The starting design is an antibody Fv, a pair of heavy and light variable domains, modelled against a protein called the head-to-tail stopper. All structures and outcomes described here come from computational prediction rather than from experiment.

Target sequence: MERIDVWRGEAETDADGNTVQGPLTLITSFDGLVAPASTPETVSEESSGVTFDHTIYIRSAEPTGILDTDLIGVRGRRVPVDGVVCEWRKHDGTHVGDVVNVKLKEG

Starting design: VH: QVQLLESGAVLARPGTSVKISCKASGFNLSKSIMHWVKQRPGQGLEWIGGNNVELRNPMYDPKFQGRVTITADTSTSTVFMELSSLRSEDTAVYYCARQLYRQLDYWGQGTLVTVSS VL: DIQMTQSPSSLSASVGDRVTITCKASQDIDNDLSWYQQKPEKAPKSLIYYASNLKDGVPSRFSGSGSGTDYTLTISSLQPEDFATYYCLQMYSFPLTFGGGTKVEIK

Predicted starting complex, target first:
Amino acid sequence: MERIDVWRGEAETDADGNTVQGPLTLITSFDGLVAPASTPETVSEESSGVTFDHTIYIRSAEPTGILDTDLIGVRGRRVPVDGVVCEWRKHDGTHVGDVVNVKLKEG
Amino acid sequence: QVQLLESGAVLARPGTSVKISCKASGFNLSKSIMHWVKQRPGQGLEWIGGNNVELRNPMYDPKFQGRVTITADTSTSTVFMELSSLRSEDTAVYYCARQLYRQLDYWGQGTLVTVSS
Amino acid sequence: DIQMTQSPSSLSASVGDRVTITCKASQDIDNDLSWYQQKPEKAPKSLIYYASNLKDGVPSRFSGSGSGTDYTLTISSLQPEDFATYYCLQMYSFPLTFGGGTKVEIK
């Protein structure tokens, strides 16, 4: 289990009524299991490294509230959520937690 | 005007529990992230934990995990910290603090907890 | 966990002196460091956030600088009301961690 930090820039309304991104803020933390993808199919356009998909399993009694626009602090890095946050359920449909995908560089 | 008003000083015996409160005014607690900070007499500041009130997700320093519970009651605009299995090293002032952006911008006046036999 | 090493632990200085206090993080914290002033028997007060941003109402003799792992609080001309203990705080990753504090005594 690893610490999973959540960063969010809150939407704000400026003086003209437009929606703008507020400052990025550390808003919460969970314990999660970080699992790398078994086959790295992604190849860097540069020769500098390989990006691997990682899946983070977070157990929670209720949905975590992590948004697909959040940034995830994990293993000393701050990376965007890859795709959407998915609900993790038992076979009987009971909520277990959320599944959060990220891309982490290695090398 | 932002204000955090903590409950009064507590004298407690070892092995018991204490629950202290922090009443918030001047801002929307239900959208806030609130923290608790410990300071032993003559010592530095130590983060105990926090709570994202909107997400109802408390976070704790591992040193306090299992002994501390941080909760909020948005209907009374109050946050709470309960510390169990009290021991002498828990004698300290306990501050609540509001997180705004990347700082703890407002602090309660502190609650002295004294643990003695 | 991110360790914050604050130095010096104490210092004595005269009114008008330039005072420098440092905090060193055990890893890069991306300027996510704030400074607090605490007078005896009082709650801490926020001075500086995000390494260098002065909180409204804080005298301009206070300034913050640094990046990466090394951060500095400077008081350009020490005043009698600056007698206090100063703390840094990193808010880059949970658990949040304070430096050990610097007690500033005025001669």

Residues are numbered sequentially along each chain, not by an antibody numbering scheme. The prefixes H: and L: mark the binder's heavy and light chains, and unprefixed residues belong to the target.

The Fv sits across the target strand running from T25 to F30. On the heavy chain, H:I33 packs against I27, H:L55 and H:M59 rest on T28, and H:N57 hydrogen-bonds to T28 and the S29 backbone while lying against F30. H:N52, H:Q99 and H:R102 bond to the backbone of I27, L26 and L24, respectively. H:Y101 rests on P23, and H:R56 forms a salt bridge with E62.

The light chain extends the interface to a second strand. L:F94 bonds through its backbone to R3 and packs against R3, L26, T28 and S29. L:S93 hydrogen-bonds to D5, L:Y92 lies against W7, and L:D30 pairs with R78. This Fv is the initial working design, and each candidate is made from, and compared with, the best design up to that point.

## Candidate 1: both chains

This candidate combines H:N52V, H:Y101W, L:D30E and L:M91L. The original residues provide, in that order, the bond to the I27 backbone, packing on P23, the salt bridge with R78 and slight contact with W7 and L26.

Predicted affinity is far lower, and the candidate is set aside. The complex cannot be modelled with confidence, so its contacts are unknown. Valine's side chain cannot hydrogen-bond as asparagine's does, which may matter, but any of the four changes could contribute.

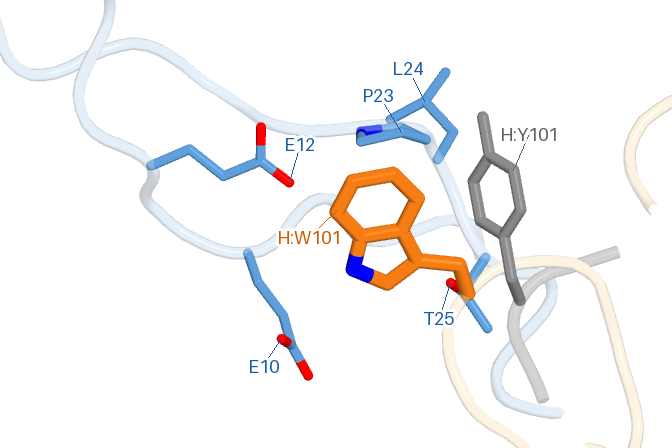
H:Y101W is shown near E10, E12, P23, L24 and T25, with the old side chain in gray, the new one in orange and target residues in blue. Each close-up shows one of several predicted models, with close polar atoms joined by dashes; some don't hold up in repeat predictions, and the text doesn't count them.

## Candidate 2: CDR-L1

L:N31K places a lysine where the asparagine has no steady contact with the target.

The candidate is predicted to bind more tightly and becomes the working design. The lysine makes no steady contact either, so the interface offers no direct explanation for the gain.

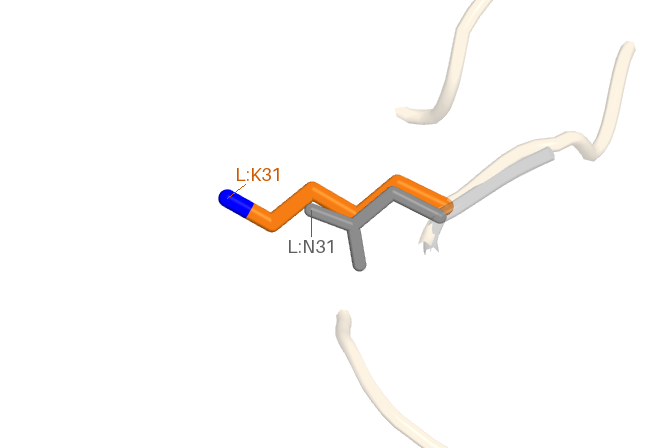
L:N31K is shown with no target residue near enough to be drawn.

## Candidate 3: CDR-H1 and CDR-L3

H:I33A shortens the side chain that packs against I27, and L:S93L replaces the serine that bonds to D5.

Together they give a much lower predicted affinity, and neither is kept. No reliable pose emerges. Alanine probably covers less of I27, and leucine has no hydroxyl to offer D5, but the two effects cannot be separated.

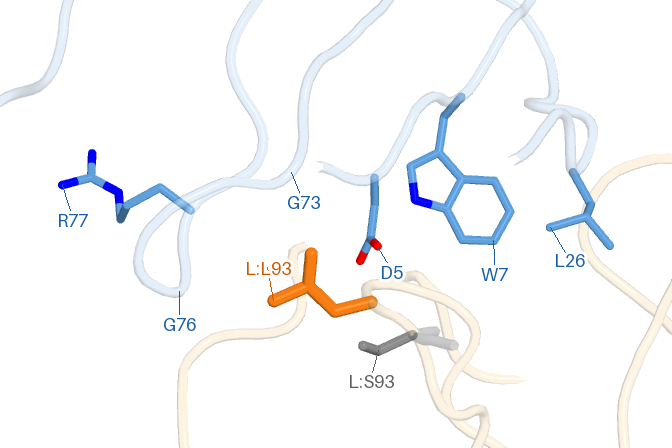
L:S93L is shown among D5, W7, L26, G76 and R77.

## Candidate 4: CDR-L3

L:Y92F removes the hydroxyl from a tyrosine that, in the working design, only grazes D5, W7, L26, G76 and R78.

Predicted affinity is essentially unchanged, and the tyrosine stays. Phenylalanine brushes the same residues except G76, while neighbouring L:S93 loses its bond to D5. Neither the tyrosine hydroxyl nor that bond appears essential in this setting.

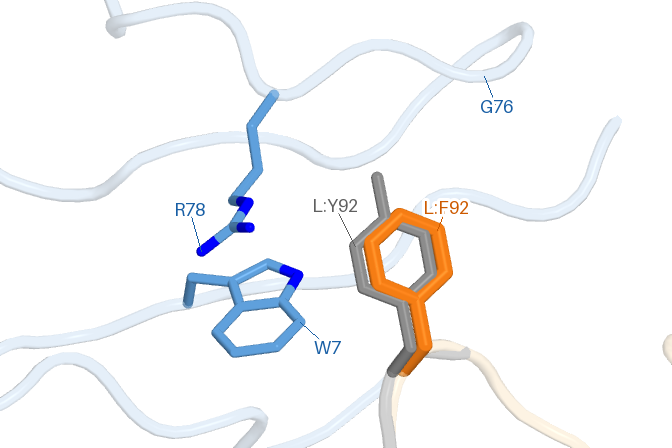
L:Y92F is shown beside W7, G76 and R78.

## Candidate 5: CDR-H2

H:N57I exchanges an amide for a branched hydrocarbon. The asparagine hydrogen-bonds to T28 and the S29 backbone and packs against F30.

With this substitution alone, the Fv is predicted to bind far more weakly, so it is discarded. Its placement on the target becomes uncertain. Isoleucine cannot make side-chain hydrogen bonds, which suggests that this site needs a polar partner for T28 and S29 more than a hydrophobic one for F30.

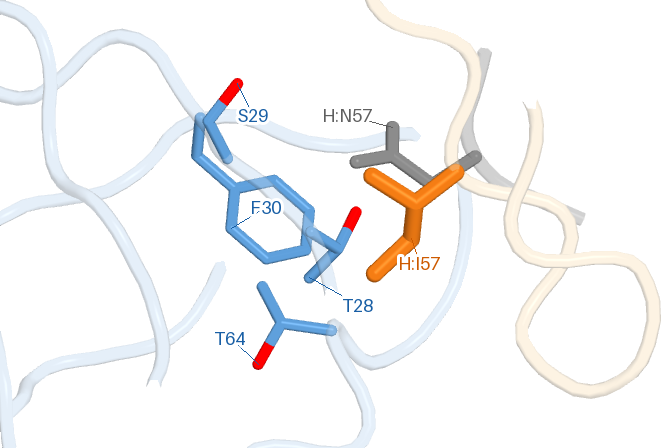
H:N57I is overlaid on the working design's pose, near T28, S29, F30 and T64.

## Candidate 6: CDR-H1, CDR-H3 and CDR-L1

The substitutions are H:S30A, H:Y101K, H:R102Q and L:D32N. H:S30 has no steady target contact, H:Y101 lightly touches E10, E12, P23 and T25, and L:D32 grazes W7. H:R102 bonds to the L24 backbone but holds its positive charge close to that of R78.

Predicted affinity is higher, and all four enter the working design. H:Q102 keeps the L24 bond and adds one to T25, while L:N32 packs against W7. H:K101 only brushes E12 and T25, and H:A30 remains out of contact. Removing repulsion from R78 while retaining hydrogen bonding is a plausible reason for the gain, although the credit belongs to the set.

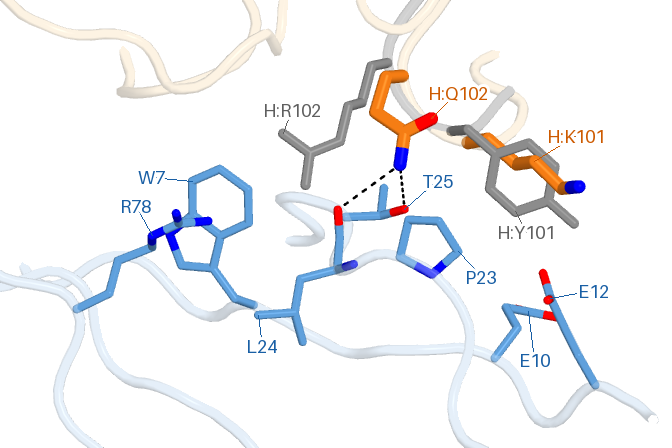
H:R102Q and H:Y101K are shown with W7, E10, E12, P23, L24, T25 and R78.

## Candidate 7: CDR-H2 and CDR-L3

Here H:N52H and H:N57D alter the asparagines that bond along I27 to S29. L:S93H replaces the partner of D5, and L:P95V replaces a proline at the fringe of R3.

The result is a far lower predicted affinity, leaving the working design as it is. No trustworthy pose is available. Aspartate resembles asparagine in shape but lacks its hydrogen-bond donor, and the larger histidines may fit poorly. These remain possibilities, since no change is tested alone.

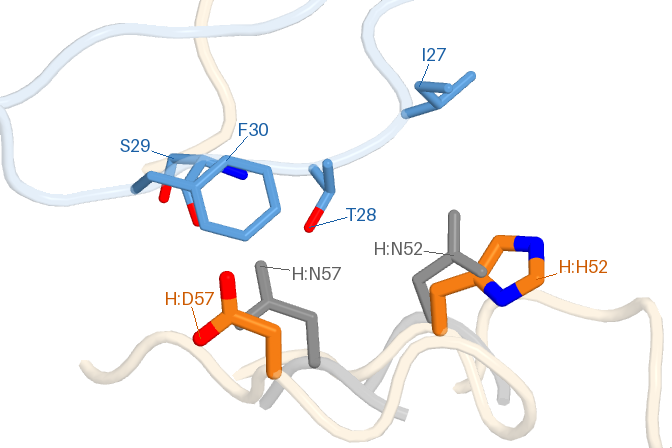
H:N57D and H:N52H are overlaid on the working design's pose, along I27, T28, S29 and F30.

## Candidate 8: CDR-H2

H:L55V shortens a leucine in light contact with I27, T28, T64 and G65. H:N57L replaces the asparagine that engages T28, S29 and F30.

This pair is predicted to bind much more weakly and is dropped. H:V55 packs against T64 and H:L57 still lies on F30, but the hydrogen bonds to T28 and S29 disappear, as does the one between L:S93 and D5. Although the valine may contribute, the result agrees with H:N57I in suggesting that hydrophobic packing cannot replace the amide's bonds.

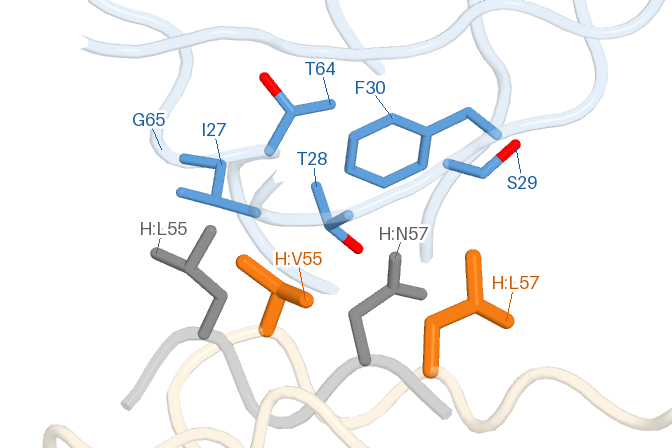
H:N57L and H:L55V are shown with I27, T28, S29, F30, T64 and G65.

## Candidate 9: CDR-H1

H:I33E introduces a carboxylate in place of the isoleucine that packs against I27.

Predicted affinity is lower, so the isoleucine is retained. Glutamate makes only glancing contact with I27, and the bond from L:S93 to D5 is lost. The likely cost is the exchange of a good nonpolar contact for a charge that I27 cannot complement.

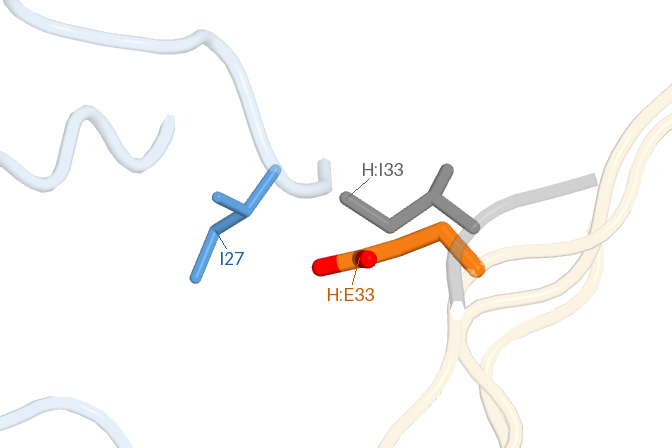
H:I33E is shown next to I27.

## Candidate 10: CDR-H2 and CDR-L3

H:N52D accompanies L:Y92L, L:F94P and L:L96R. Beforehand, H:N52 bonds to the I27 backbone, L:Y92 packs on W7 and L:L96 grazes L26. L:F94 bonds through its backbone to R3 and packs against R3, L26, T28 and S29.

The candidate is predicted to bind far more weakly and is not adopted. The Fv shifts on the target and finds new contacts. H:D52 pairs with R8, L:L92 packs on W7, and both L:L92 and L:R96 bond to the L26 backbone. H:L55 settles on I27, and the backbones of H:N57 and H:K101 bond to T28 and E10, respectively.

However, L:P94 retains only the packing on L26, H:I33 loses I27, H:Q99 loses the L26 backbone and L:D30 loses R78. The new interactions apparently fail to compensate for the original arrangement.

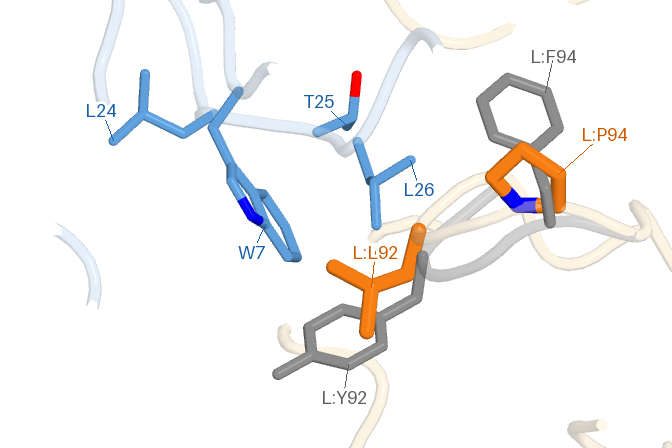
L:F94P and L:Y92L are shown near W7, L24, T25 and L26, with the earlier binder overlaid on the new pose.

## Candidate 11: CDR-H2, CDR-L1 and CDR-L3

H:N52V and L:D30E return, now with H:R56Y and L:L96A. H:N52 bonds to the I27 backbone and L:D30 pairs with R78, while H:R56 and L:L96 make only slight contact with E62 and L26, respectively.

Predicted affinity is much lower, and none of the changes is carried forward. The pose is too uncertain to interpret. The substitutions shared with the first candidate are natural suspects, but they always occur together and alongside others.

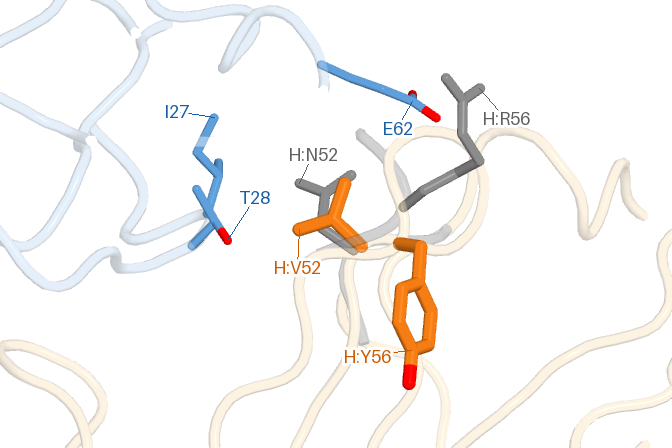
H:N52V and H:R56Y are overlaid on the working design's pose, near I27, T28 and E62.

## Candidate 12: both chains

This candidate carries H:L55F, H:Q99E, L:D30S and L:Y92H. H:L55 skims I27, T28, T64 and G65, H:Q99 bonds to the L26 backbone, L:D30 pairs with R78, and L:Y92 packs on W7.

Binding is predicted to be far weaker, and the working design stands. The model finds no dependable placement. Glutamate lacks glutamine's side-chain donor and serine cannot form a salt bridge, so polar contacts on both chains may be lost together.

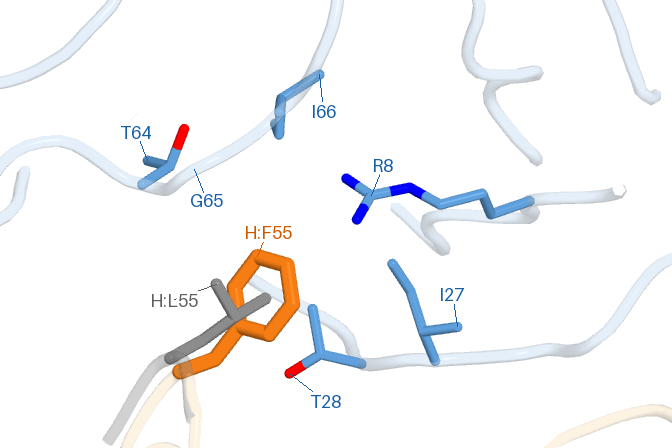
H:L55F is shown among R8, I27, T28, T64, G65 and I66.

## Candidate 13: CDR-L1 and CDR-L3

L:N32D restores the starting aspartate where asparagine now packs against W7. L:L96I changes the branching of a side chain that just reaches L26.

The pair is predicted to bind more weakly and is rejected. L:D32 still packs on W7 and L:I96 still grazes L26, so the contacts do not explain the loss. A neutral amide may suit the tryptophan better than a carboxylate does, but L:L96I could equally be responsible.

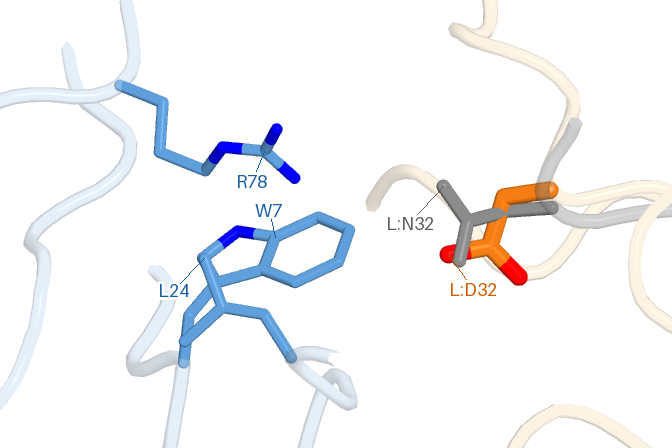
L:N32D is shown with W7, L24 and R78.

## Candidate 14: CDR-H2

H:V53L and H:P58K change the neighbours of H:N52 and H:N57. Neither original residue contacts the target steadily.

Predicted affinity is higher, and both substitutions join the working design. H:L53 stays out of contact and H:K58 only brushes S29. An indirect effect on the loop's shape is conceivable, particularly with a proline removed, but the contacts do not establish a cause.

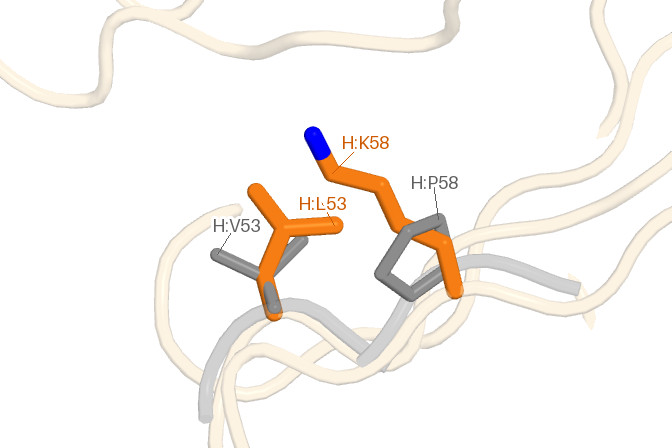
H:P58K and H:V53L are shown with no target residue within drawing distance.

## Candidate 15: both chains

The substitutions are H:I33T, H:R56F, H:Q99M and L:Y92P. The residues they replace pack on I27, pair with E62, bond to the L26 backbone and pack on W7 and R78, respectively.

This Fv is predicted to bind far more weakly, and the working design is kept. No convincing pose is obtained. Each substitution reduces nonpolar surface or removes a polar group at an existing contact, so the loss may be cumulative.

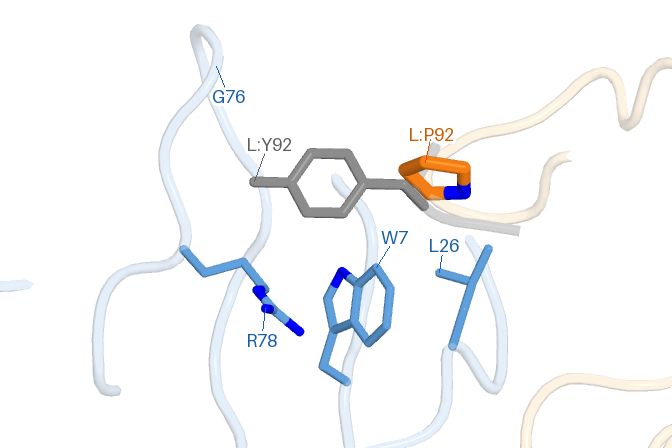
L:Y92P is shown near W7, L26, G76 and R78.

## The resulting design

The best design overall is candidate 14, whose predicted affinity is far higher than that of the starting Fv. It carries H:S30A, H:V53L, H:P58K, H:Y101K, H:R102Q, L:N31K and L:D32N.

Final design: VH: QVQLLESGAVLARPGTSVKISCKASGFNLAKSIMHWVKQRPGQGLEWIGGNNLELRNKMYDPKFQGRVTITADTSTSTVFMELSSLRSEDTAVYYCARQLKQQLDYWGQGTLVTVSS VL: DIQMTQSPSSLSASVGDRVTITCKASQDIDKNLSWYQQKPEKAPKSLIYYASNLKDGVPSRFSGSGSGTDYTLTISSLQPEDFATYYCLQMYSFPLTFGGGTKVEIK

Its interface is modelled with confidence and preserves most of the original contacts. H:K101 now forms a salt bridge with E10, H:Q102 packs on T25 and bonds to the L26 backbone, and L:N32 lies against W7. H:L55 rests on G65, and the L:F94 backbone bonds to both R3 and D5.

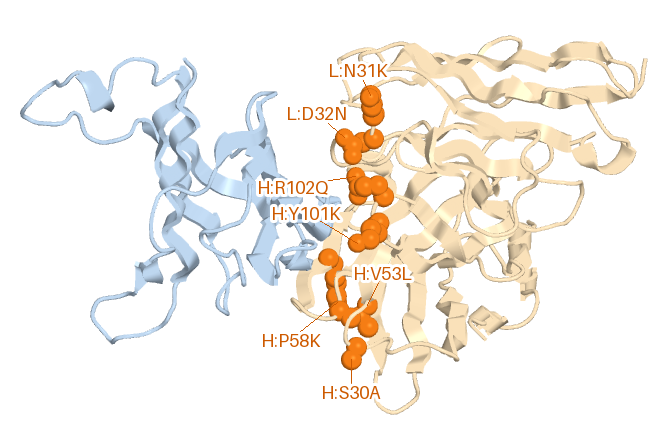
The final complex is shown with the target in pale blue, the binder in pale orange and side chains that differ from the start as orange spheres.

## What the target asks of a binder

The predictions favor a binder that lines the T25 to F30 strand with neutral amides and covers its exposed side chains with nonpolar ones. The clearest preferences are for H:N57, bonding to T28 and S29, and hydrophobic H:I33 against I27. H:N52, H:Q99 and H:Q102 extend the bonding along the backbone, although their contributions are never isolated.

On the light chain, the favored designs keep aromatic L:F94 across L26, T28 and S29 and a ring at L:92 beside W7, where tyrosine and phenylalanine fare alike. They also hold L:S93 near D5 and neutral L:N32 against W7. Around the edges, charges are complementary: L:D30 meets R78, H:R56 meets E62 and H:K101 meets E10.

The predictions argue against hydrophobic replacements for H:N57, an acidic residue at H:33 and, less directly, a positive charge at H:102 beside R78. They disfavor replacing several established contacts at once, whereas positions just outside the interface can yield predicted gains without making new steady contacts.